The target is an acylphosphatase from Betaproteobacteria, and the binder is a nanobody.

Target sequence: MINTDETSLIVRHLRIHGLVQGVYYRQSMQEQAEALEVTGWVRNRLDSTVEAMVCGTPQALERLIEWSRSGPPAAVVSQVVVSEAEGRFSVFERLDTV

Starting nanobody sequence: QVQLQESGGGLVQPGGSLRLSCAASGRISNTLSASWFRQAPGKEREFVATATYSLGKTFYADSVQGRFTVSRDNAKNTVYLQMNSLKPEDTAVYYCAIKIALSPGRYRYYWGQGTQVTVSS

Computed backbone of the complex, before any changes:
Amino acid sequence: MINTDETSLIVRHLRIHGLVQGVYYRQSMQEQAEALEVTGWVRNRLDSTVEAMVCGTPQALERLIEWSRSGPPAAVVSQVVVSEAEGRFSVFERLDTV
Amino acid sequence: QVQLQESGGGLVQPGGSLRLSCAASGRISNTLSASWFRQAPGKEREFVATATYSLGKTFYADSVQGRFTVSRDNAKNTVYLQMNSLKPEDTAVYYCAIKIALSPGRYRYYWGQGTQVTVSS
Repeated sequence: MINTDETSLIVRHLRIHGLVQGVYYRQSMQEQAEALEVTGWVRNRLDSTVEAMVCGTPQALERLIEWSRSGPPAAVVSQVVVSEAEGRFSVFERLDTV
Repeated sequence: QVQLQESGGGLVQPGGSLRLSCAASGRISNTLSASWFRQAPGKEREFVATATYSLGKTFYADSVQGRFTVSRDNAKNTVYLQMNSLKPEDTAVYYCAIKIALSPGRYRYYWGQGTQVTVSS
């Protein structure tokens, strides 16, 4: 089976609601993503949500998304909206607030 | 088994005050934070305030900063939300939530049933 792992990469868009800014959410997500070999980005939004694009295997994204529903200790996550997306990324970055 | 019960809601005029309480039944171990959220009809549940247990920090939504104060009484397993200078926009069902640690990196939330706050002249 040649290249099935490369063709199995998927992308998801996340919008995370709750007390999710000012609690190290972005830094914590970056650490989780790097440990899972997930690429993409995370940023704060002016509407007080956190937004992310995440790219990896379905298994890695399942684990990252499950983590995102709780976040770091100081976060209080009330909802994570997950949708399909497209993109390619070389690293996992923290982006500026928009 | 932990159950949360909110109380203190009601009808109040603009500019008035209310104090909400959230009492937990049963023993709670490893509490990380206690929070208030609210939900107006047709809107998503939004964050209002959080008190952290270990660091003693509080967090507030911009819309309530300076008007609401979250506090807790650990001996009674009770969390309070003092709401001053109430506005019609504060009308919502208010929910309390408690976040606990089950193990490193694994957390659980308990949610209350909600109490109605109505700000109307």

The verdicts in this document come from computed structures and predicted interface quality, not from binding measured in a laboratory.

The first step was a single swap in CDR3 of the nanobody, Tyr109 to Leu, with residues numbered straight along each chain. Tyr109 lay against the target's Val76, and its side chain hydrogen-bonded to the backbone of the target's Ser70 and Val77. Predicted affinity was much higher after the swap, so Leu109 was carried forward. Leu109 kept the packing on Val76 but gave up the hydrogen bonds. A likely reason is that a compact, greasy side chain suits the nonpolar valine better than a large aromatic ring with a polar hydroxyl.

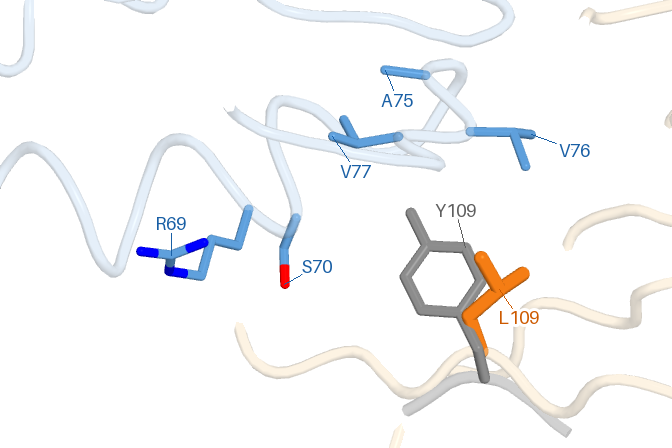
Tyr109 to Leu in the nanobody, with the old side chain gray, the new one orange and target residues including Ser70, Val76 and Val77 blue. These views use one predicted model apiece and draw its polar contacts as dashes; some don't hold up in repeat predictions, and the text doesn't count them.

The next step paired two swaps: Thr50 to Ile in CDR2 and Tyr107 to Arg in CDR3. In the best design so far, Thr50 touched the target's Leu19, while the ring of Tyr107 rested on the target's Pro73. Together the swaps were predicted to be strongly deleterious, and the best design so far was kept. The model no longer placed the complex with confidence, so no new contacts can be described. Arginine puts a positive charge where an aromatic ring had met a proline, which may have hurt, but the pair leaves the share of each swap unknown.

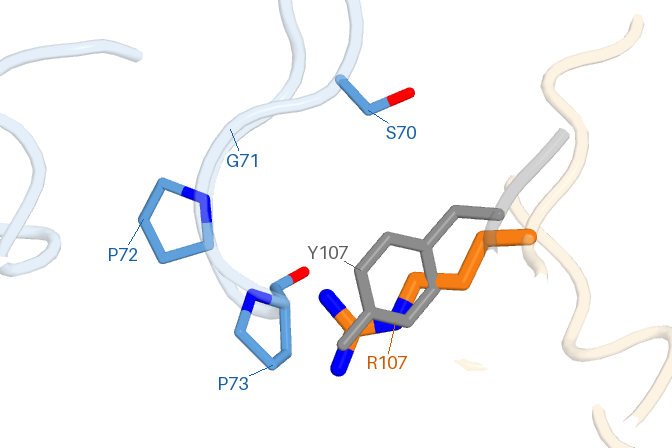
Tyr107 to Arg, laid onto the earlier design's pose, near the target's Ser70, Gly71, Pro72 and Pro73.

Two swaps came together again, Leu32 to Phe in CDR1 and Tyr107 to Phe in CDR3. Both original side chains packed against the target's Pro73. The double swap was predicted to destabilize the complex severely, and it was not kept. Again the modelled pose could not be trusted. Phenylalanine at 107 keeps the ring and loses only the hydroxyl, while phenylalanine at 32 adds bulk beside the same proline; either change could have contributed, and the step does not separate them.

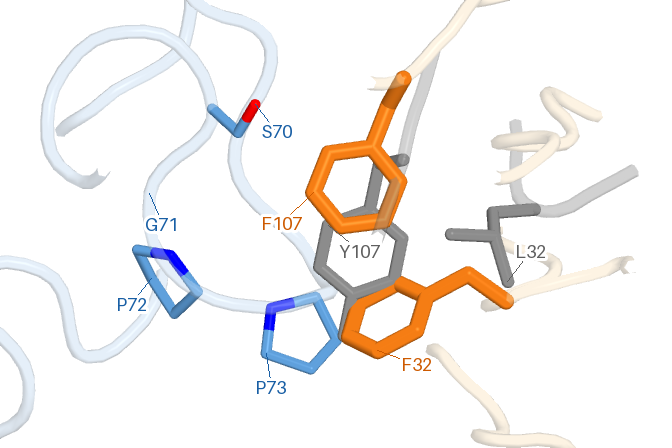
Leu32 to Phe and Tyr107 to Phe, near the target's Ser70, Gly71, Pro72 and Pro73.

The swap Ser35 to Ala, in CDR1, removed one hydroxyl group. Ser35 had made only marginal contact with the target's Val76. Predicted binding was greatly reduced, and serine stayed. The altered complex had no reliable modelled arrangement. So slight a contact hardly accounts for so large a drop; the lost hydroxyl may have mattered within the nanobody itself, though the contacts cannot show that.

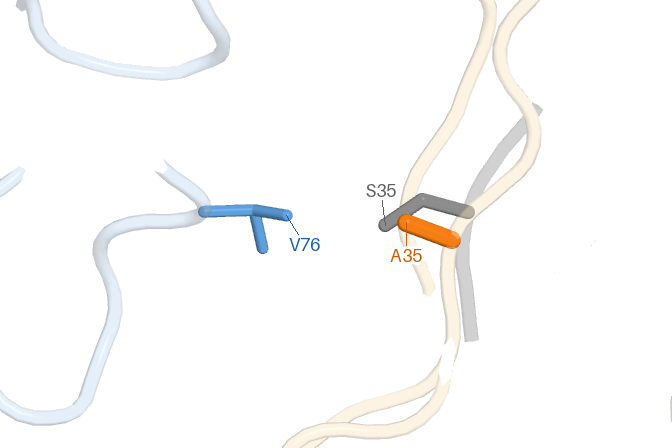
Ser35 to Ala, with the target's Val76.

Attention returned to position 109 in CDR3, now with Leu109 to Trp. The leucine packed on the target's Val76. Tryptophan was predicted to impair binding badly, and Leu109 was retained. No dependable pose emerged for the new side chain. Tryptophan is nonpolar enough for a valine surface but far larger than leucine, so lack of room is a reasonable inference.

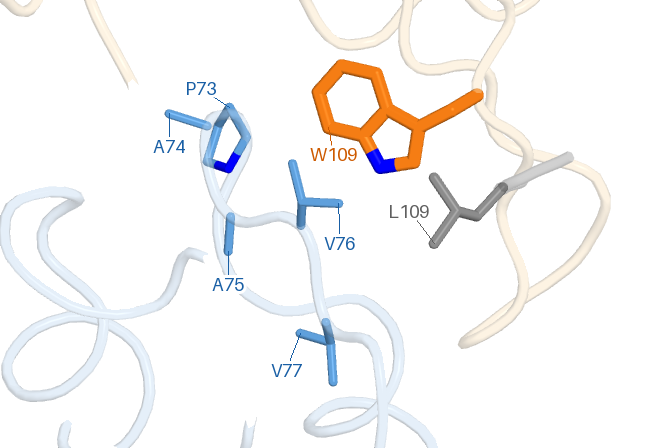
Leu109 to Trp, near the target's Pro73, Ala75, Val76 and Val77.

The next step combined Pro104 to Ser with Leu109 to Asp, both in CDR3. Pro104 had no lasting contact with the target, whereas Leu109 still covered Val76. Predicted affinity was far lower with the two swaps, and neither was carried forward. The model gave no trustworthy placement. A negative charge is a poor partner for the target's nonpolar valine, which makes Asp109 a plausible cause, but Pro104 had changed as well.

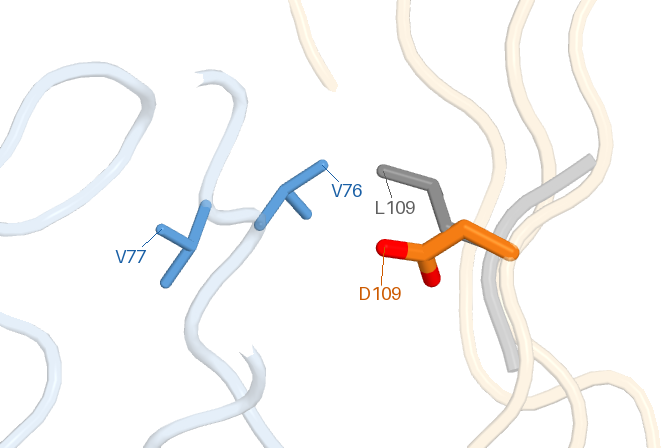
Leu109 to Asp, laid onto the earlier design's pose, beside the target's Val76 and Val77.

Leu109 to Ile was a much subtler swap at the same position, replacing one greasy side chain that packed on the target's Val76 with another of equal size. Even so, it was predicted to be highly deleterious, and the best design so far stood. The pose was again uncertain. Since size and polarity hardly differ, the remaining suspect is shape: isoleucine branches closer to the backbone than leucine does.

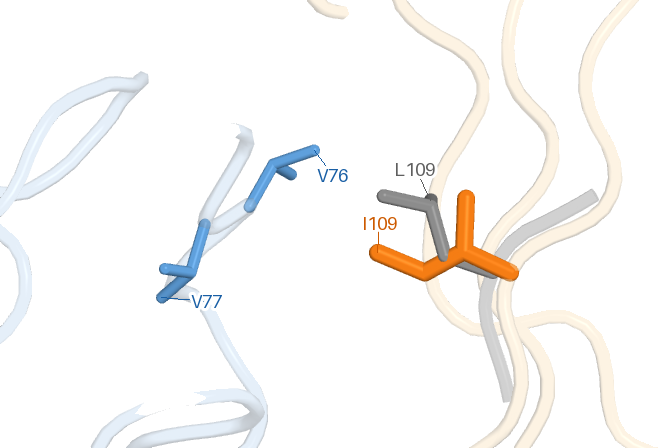
Leu109 to Ile, laid onto the earlier design's pose, beside the target's Val76 and Val77.

The swap Ala101 to Glu, also in CDR3, exchanged a small, nonpolar side chain for a longer, negatively charged one. Ala101 had no stable contact with the target. The change was predicted to be beneficial, and Glu101 joined Leu109 in the best design so far. Glu101 made no stable contact either, so the interface contacts do not explain the gain.

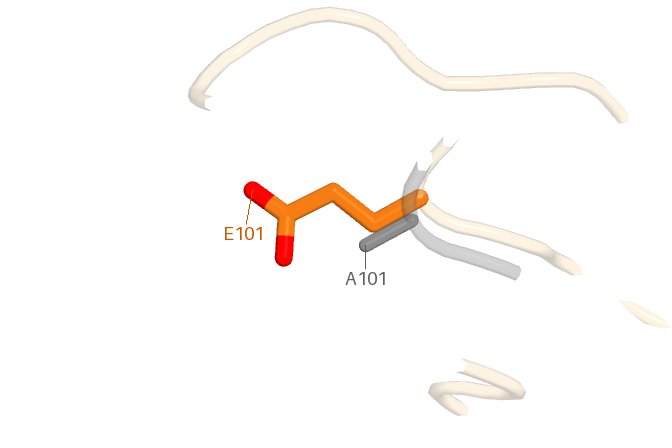
Ala101 to Glu, with no target residue close enough to be drawn.

Phe59 to Arg, in CDR2, set a long, charged side chain in place of an aromatic ring. Phe59 packed on the target's Leu19 and Val23. Predicted binding was essentially unchanged, so the swap was not carried forward. Arg59 gave up that nonpolar packing, but its side chain hydrogen-bonded to the backbone of the target's Gln21 and Gly22. The new polar contacts probably made up for the lost greasy ones.

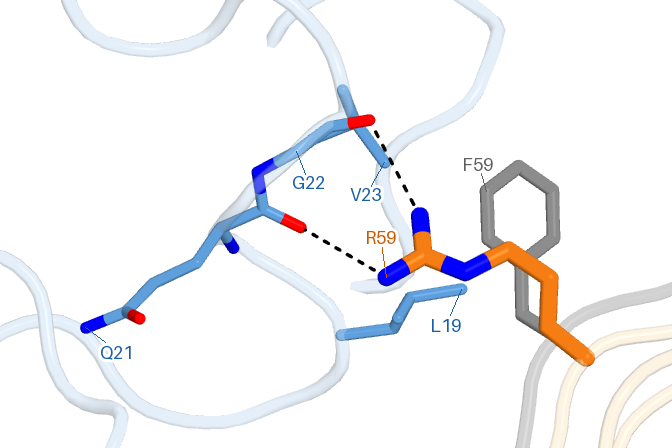
Phe59 to Arg, with the target's Leu19, Gln21, Gly22 and Val23.

One residue earlier in CDR2 came Thr58 to Pro. Thr58 had no steady partner on the target. The swap was predicted to destabilize the complex severely, and threonine was kept. The model could not settle on a pose, and because the original residue touched nothing on the target consistently, the contacts offer no explanation.

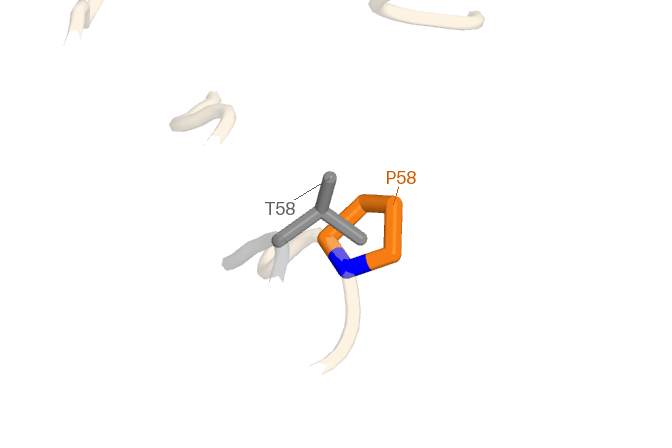
Thr58 to Pro, with no target residue close enough to be drawn.

Another pair followed: Lys57 to Arg in CDR2 and Leu109 to Phe in CDR3. Lys57 made no regular contact with the target, while Leu109 packed on Val76. Predicted affinity was much lower, and both original residues remained. No confident arrangement was found. The lysine-to-arginine change preserves positive charge, and phenylalanine is nonpolar but bulkier than leucine, so crowding at 109 is a possible cause that this pair cannot prove.

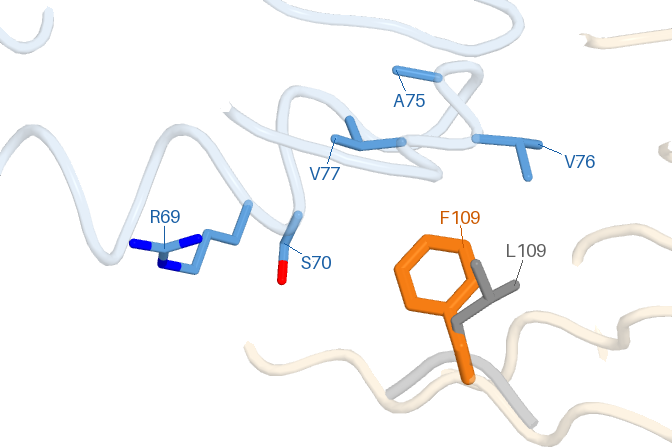
Leu109 to Phe, near the target's Ser70, Ala75, Val76 and Val77.

In CDR1, Ser33 to Gly stripped away a small polar side chain. Ser33 had only grazed the target's Val76. The swap was predicted to be strongly deleterious, and serine stayed in place. The resulting complex was not modelled with confidence. Glycine makes a chain more flexible, which may have unsettled the loop, but the faint original contact does not account for the size of the loss.

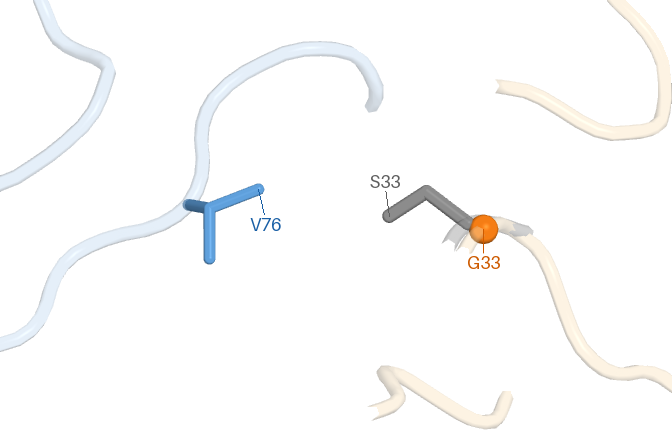
Ser33 to Gly, laid onto the earlier design's pose, with the target's Val76.

Thr58 to Pro was then combined with Phe59 to Arg. As before, Thr58 had no steady target contact, and Phe59 packed on the target's Leu19 and Val23. The pair was predicted to be neutral, and the best design so far did not change. Pro58 still touched nothing consistently, while Arg59 again hydrogen-bonded to the backbone of Gln21 and Gly22. Proline at 58 was therefore not ruinous in every setting, though the contacts do not reveal why it fared so differently here.

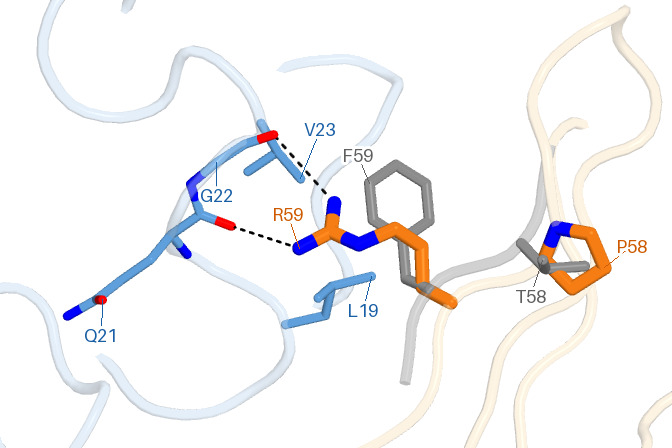
Thr58 to Pro and Phe59 to Arg, with the target's Leu19, Gln21, Gly22 and Val23.

Lys99 to Arg, in CDR3, traded one positively charged side chain for another. The side chain of Lys99 hydrogen-bonded to the backbone of the target's Ser70, Pro72, Pro73 and Ala75. Predicted binding was drastically reduced, and Lys99 was retained. The model yielded no reliable pose. Charge was preserved, so the likelier problem is arginine's bulkier end group, which may not fit where lysine's smaller one did.

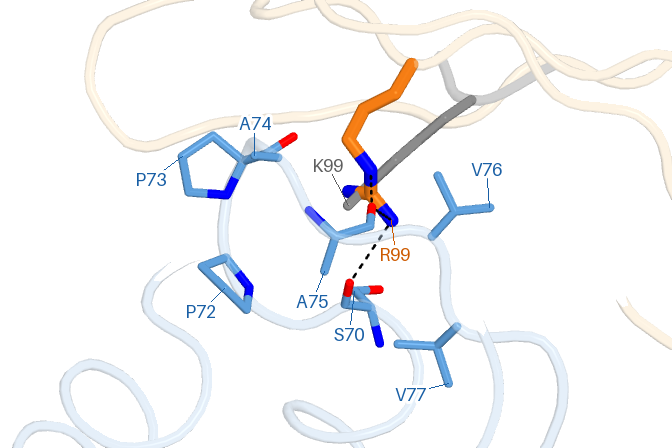
Lys99 to Arg, near the target's Ser70, Pro72, Pro73 and Ala75.

Phe59 to Tyr, in CDR2, kept the aromatic ring and added a hydroxyl. Phe59 packed on the target's Leu19 and Val23. The swap made no real difference to predicted affinity, and phenylalanine remained. Tyr59 packed on the same two residues, so the ring probably did the same work with or without the hydroxyl.

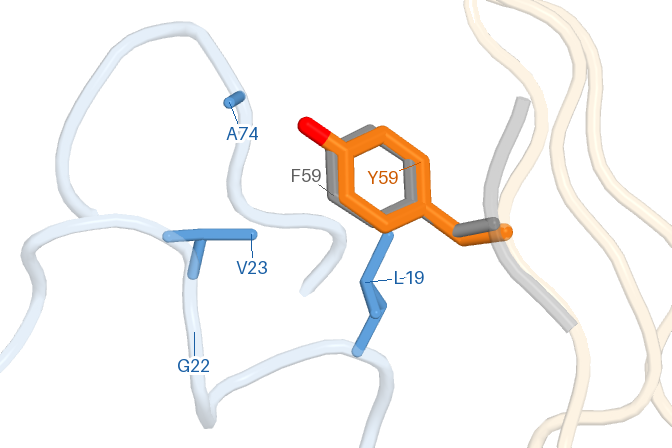
Phe59 to Tyr, with the target's Leu19, Gly22, Val23 and Ala74.

Leu109 to Asp now came alone, with Pro104 left untouched. Leu109 packed on the target's Val76. The swap was predicted to impair binding severely, and leucine was kept once more. The pose was not dependable. Aspartate was thus harmful without any change at 104, consistent with a charged group being unwelcome against a nonpolar valine.

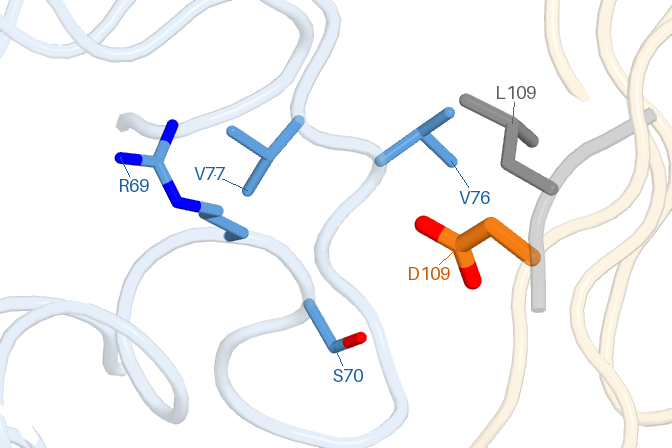
Leu109 to Asp, near the target's Arg69, Ser70, Val76 and Val77.

The last step joined Asn30 to Gly in CDR1 with Leu55 to Ser in CDR2. Neither original residue had a stable contact with the target. Together the swaps were predicted to stabilize the complex, and both were carried forward. Gly30 and Ser55 made no steady contacts either, so the interface does not explain the improvement, nor can it be assigned to one swap.

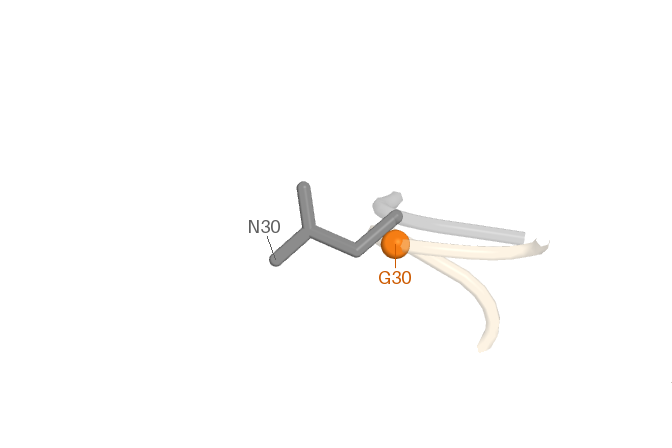
Asn30 to Gly, with no target residue close enough to be drawn.

The best design overall therefore carried Gly30, Ser55, Glu101 and Leu109, and its predicted affinity was much higher than that of the starting nanobody.

Final nanobody sequence: QVQLQESGGGLVQPGGSLRLSCAASGRISGTLSASWFRQAPGKEREFVATATYSSGKTFYADSVQGRFTVSRDNAKNTVYLQMNSLKPEDTAVYYCAIKIELSPGRYRLYWGQGTQVTVSS

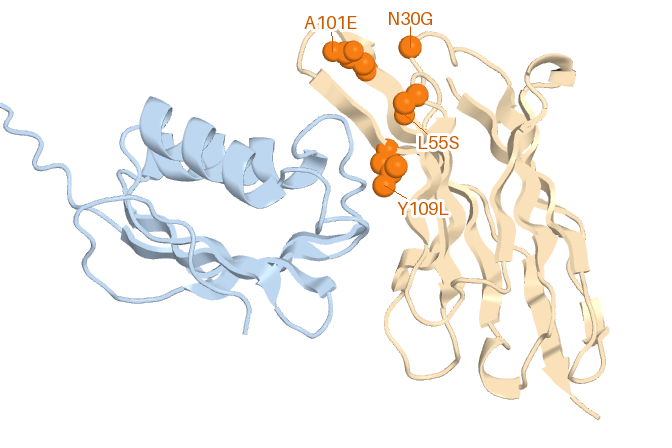
The whole final complex, with the target pale blue, the nanobody pale orange and the side chains that differ from the start shown as orange spheres.

For this target, the predictions favor a largely nonpolar binder surface with one well-placed lysine. Position 109 needs leucine against Val76: tyrosine was predicted to be weaker, and isoleucine, tryptophan and aspartate each did badly alone. Phenylalanine also failed there, though alongside another swap. Lys99 should stay, since its side chain reaches the backbone from Ser70 to Ala75 and even arginine was a poor substitute.

Position 59 is more forgiving, accepting an aromatic ring on Leu19 and Val23 or an arginine bonded to the nearby backbone. Tyr107 and Leu32 on Pro73, and Thr50 on Leu19, are best left alone, although their swaps were tried only in pairs. Phe37, Phe47 and Trp111 also supply nonpolar contacts, to Gly18, Leu19, Val76 and Ser78, but were never varied. Ser33 and Ser35 merit caution despite their slight contacts, as does proline at 58, whose predicted effect depended on its neighbor. Finally, glutamate at 101, and glycine at 30 together with serine at 55, show that swaps away from direct contact can be predicted to help, even when the contacts do not say why.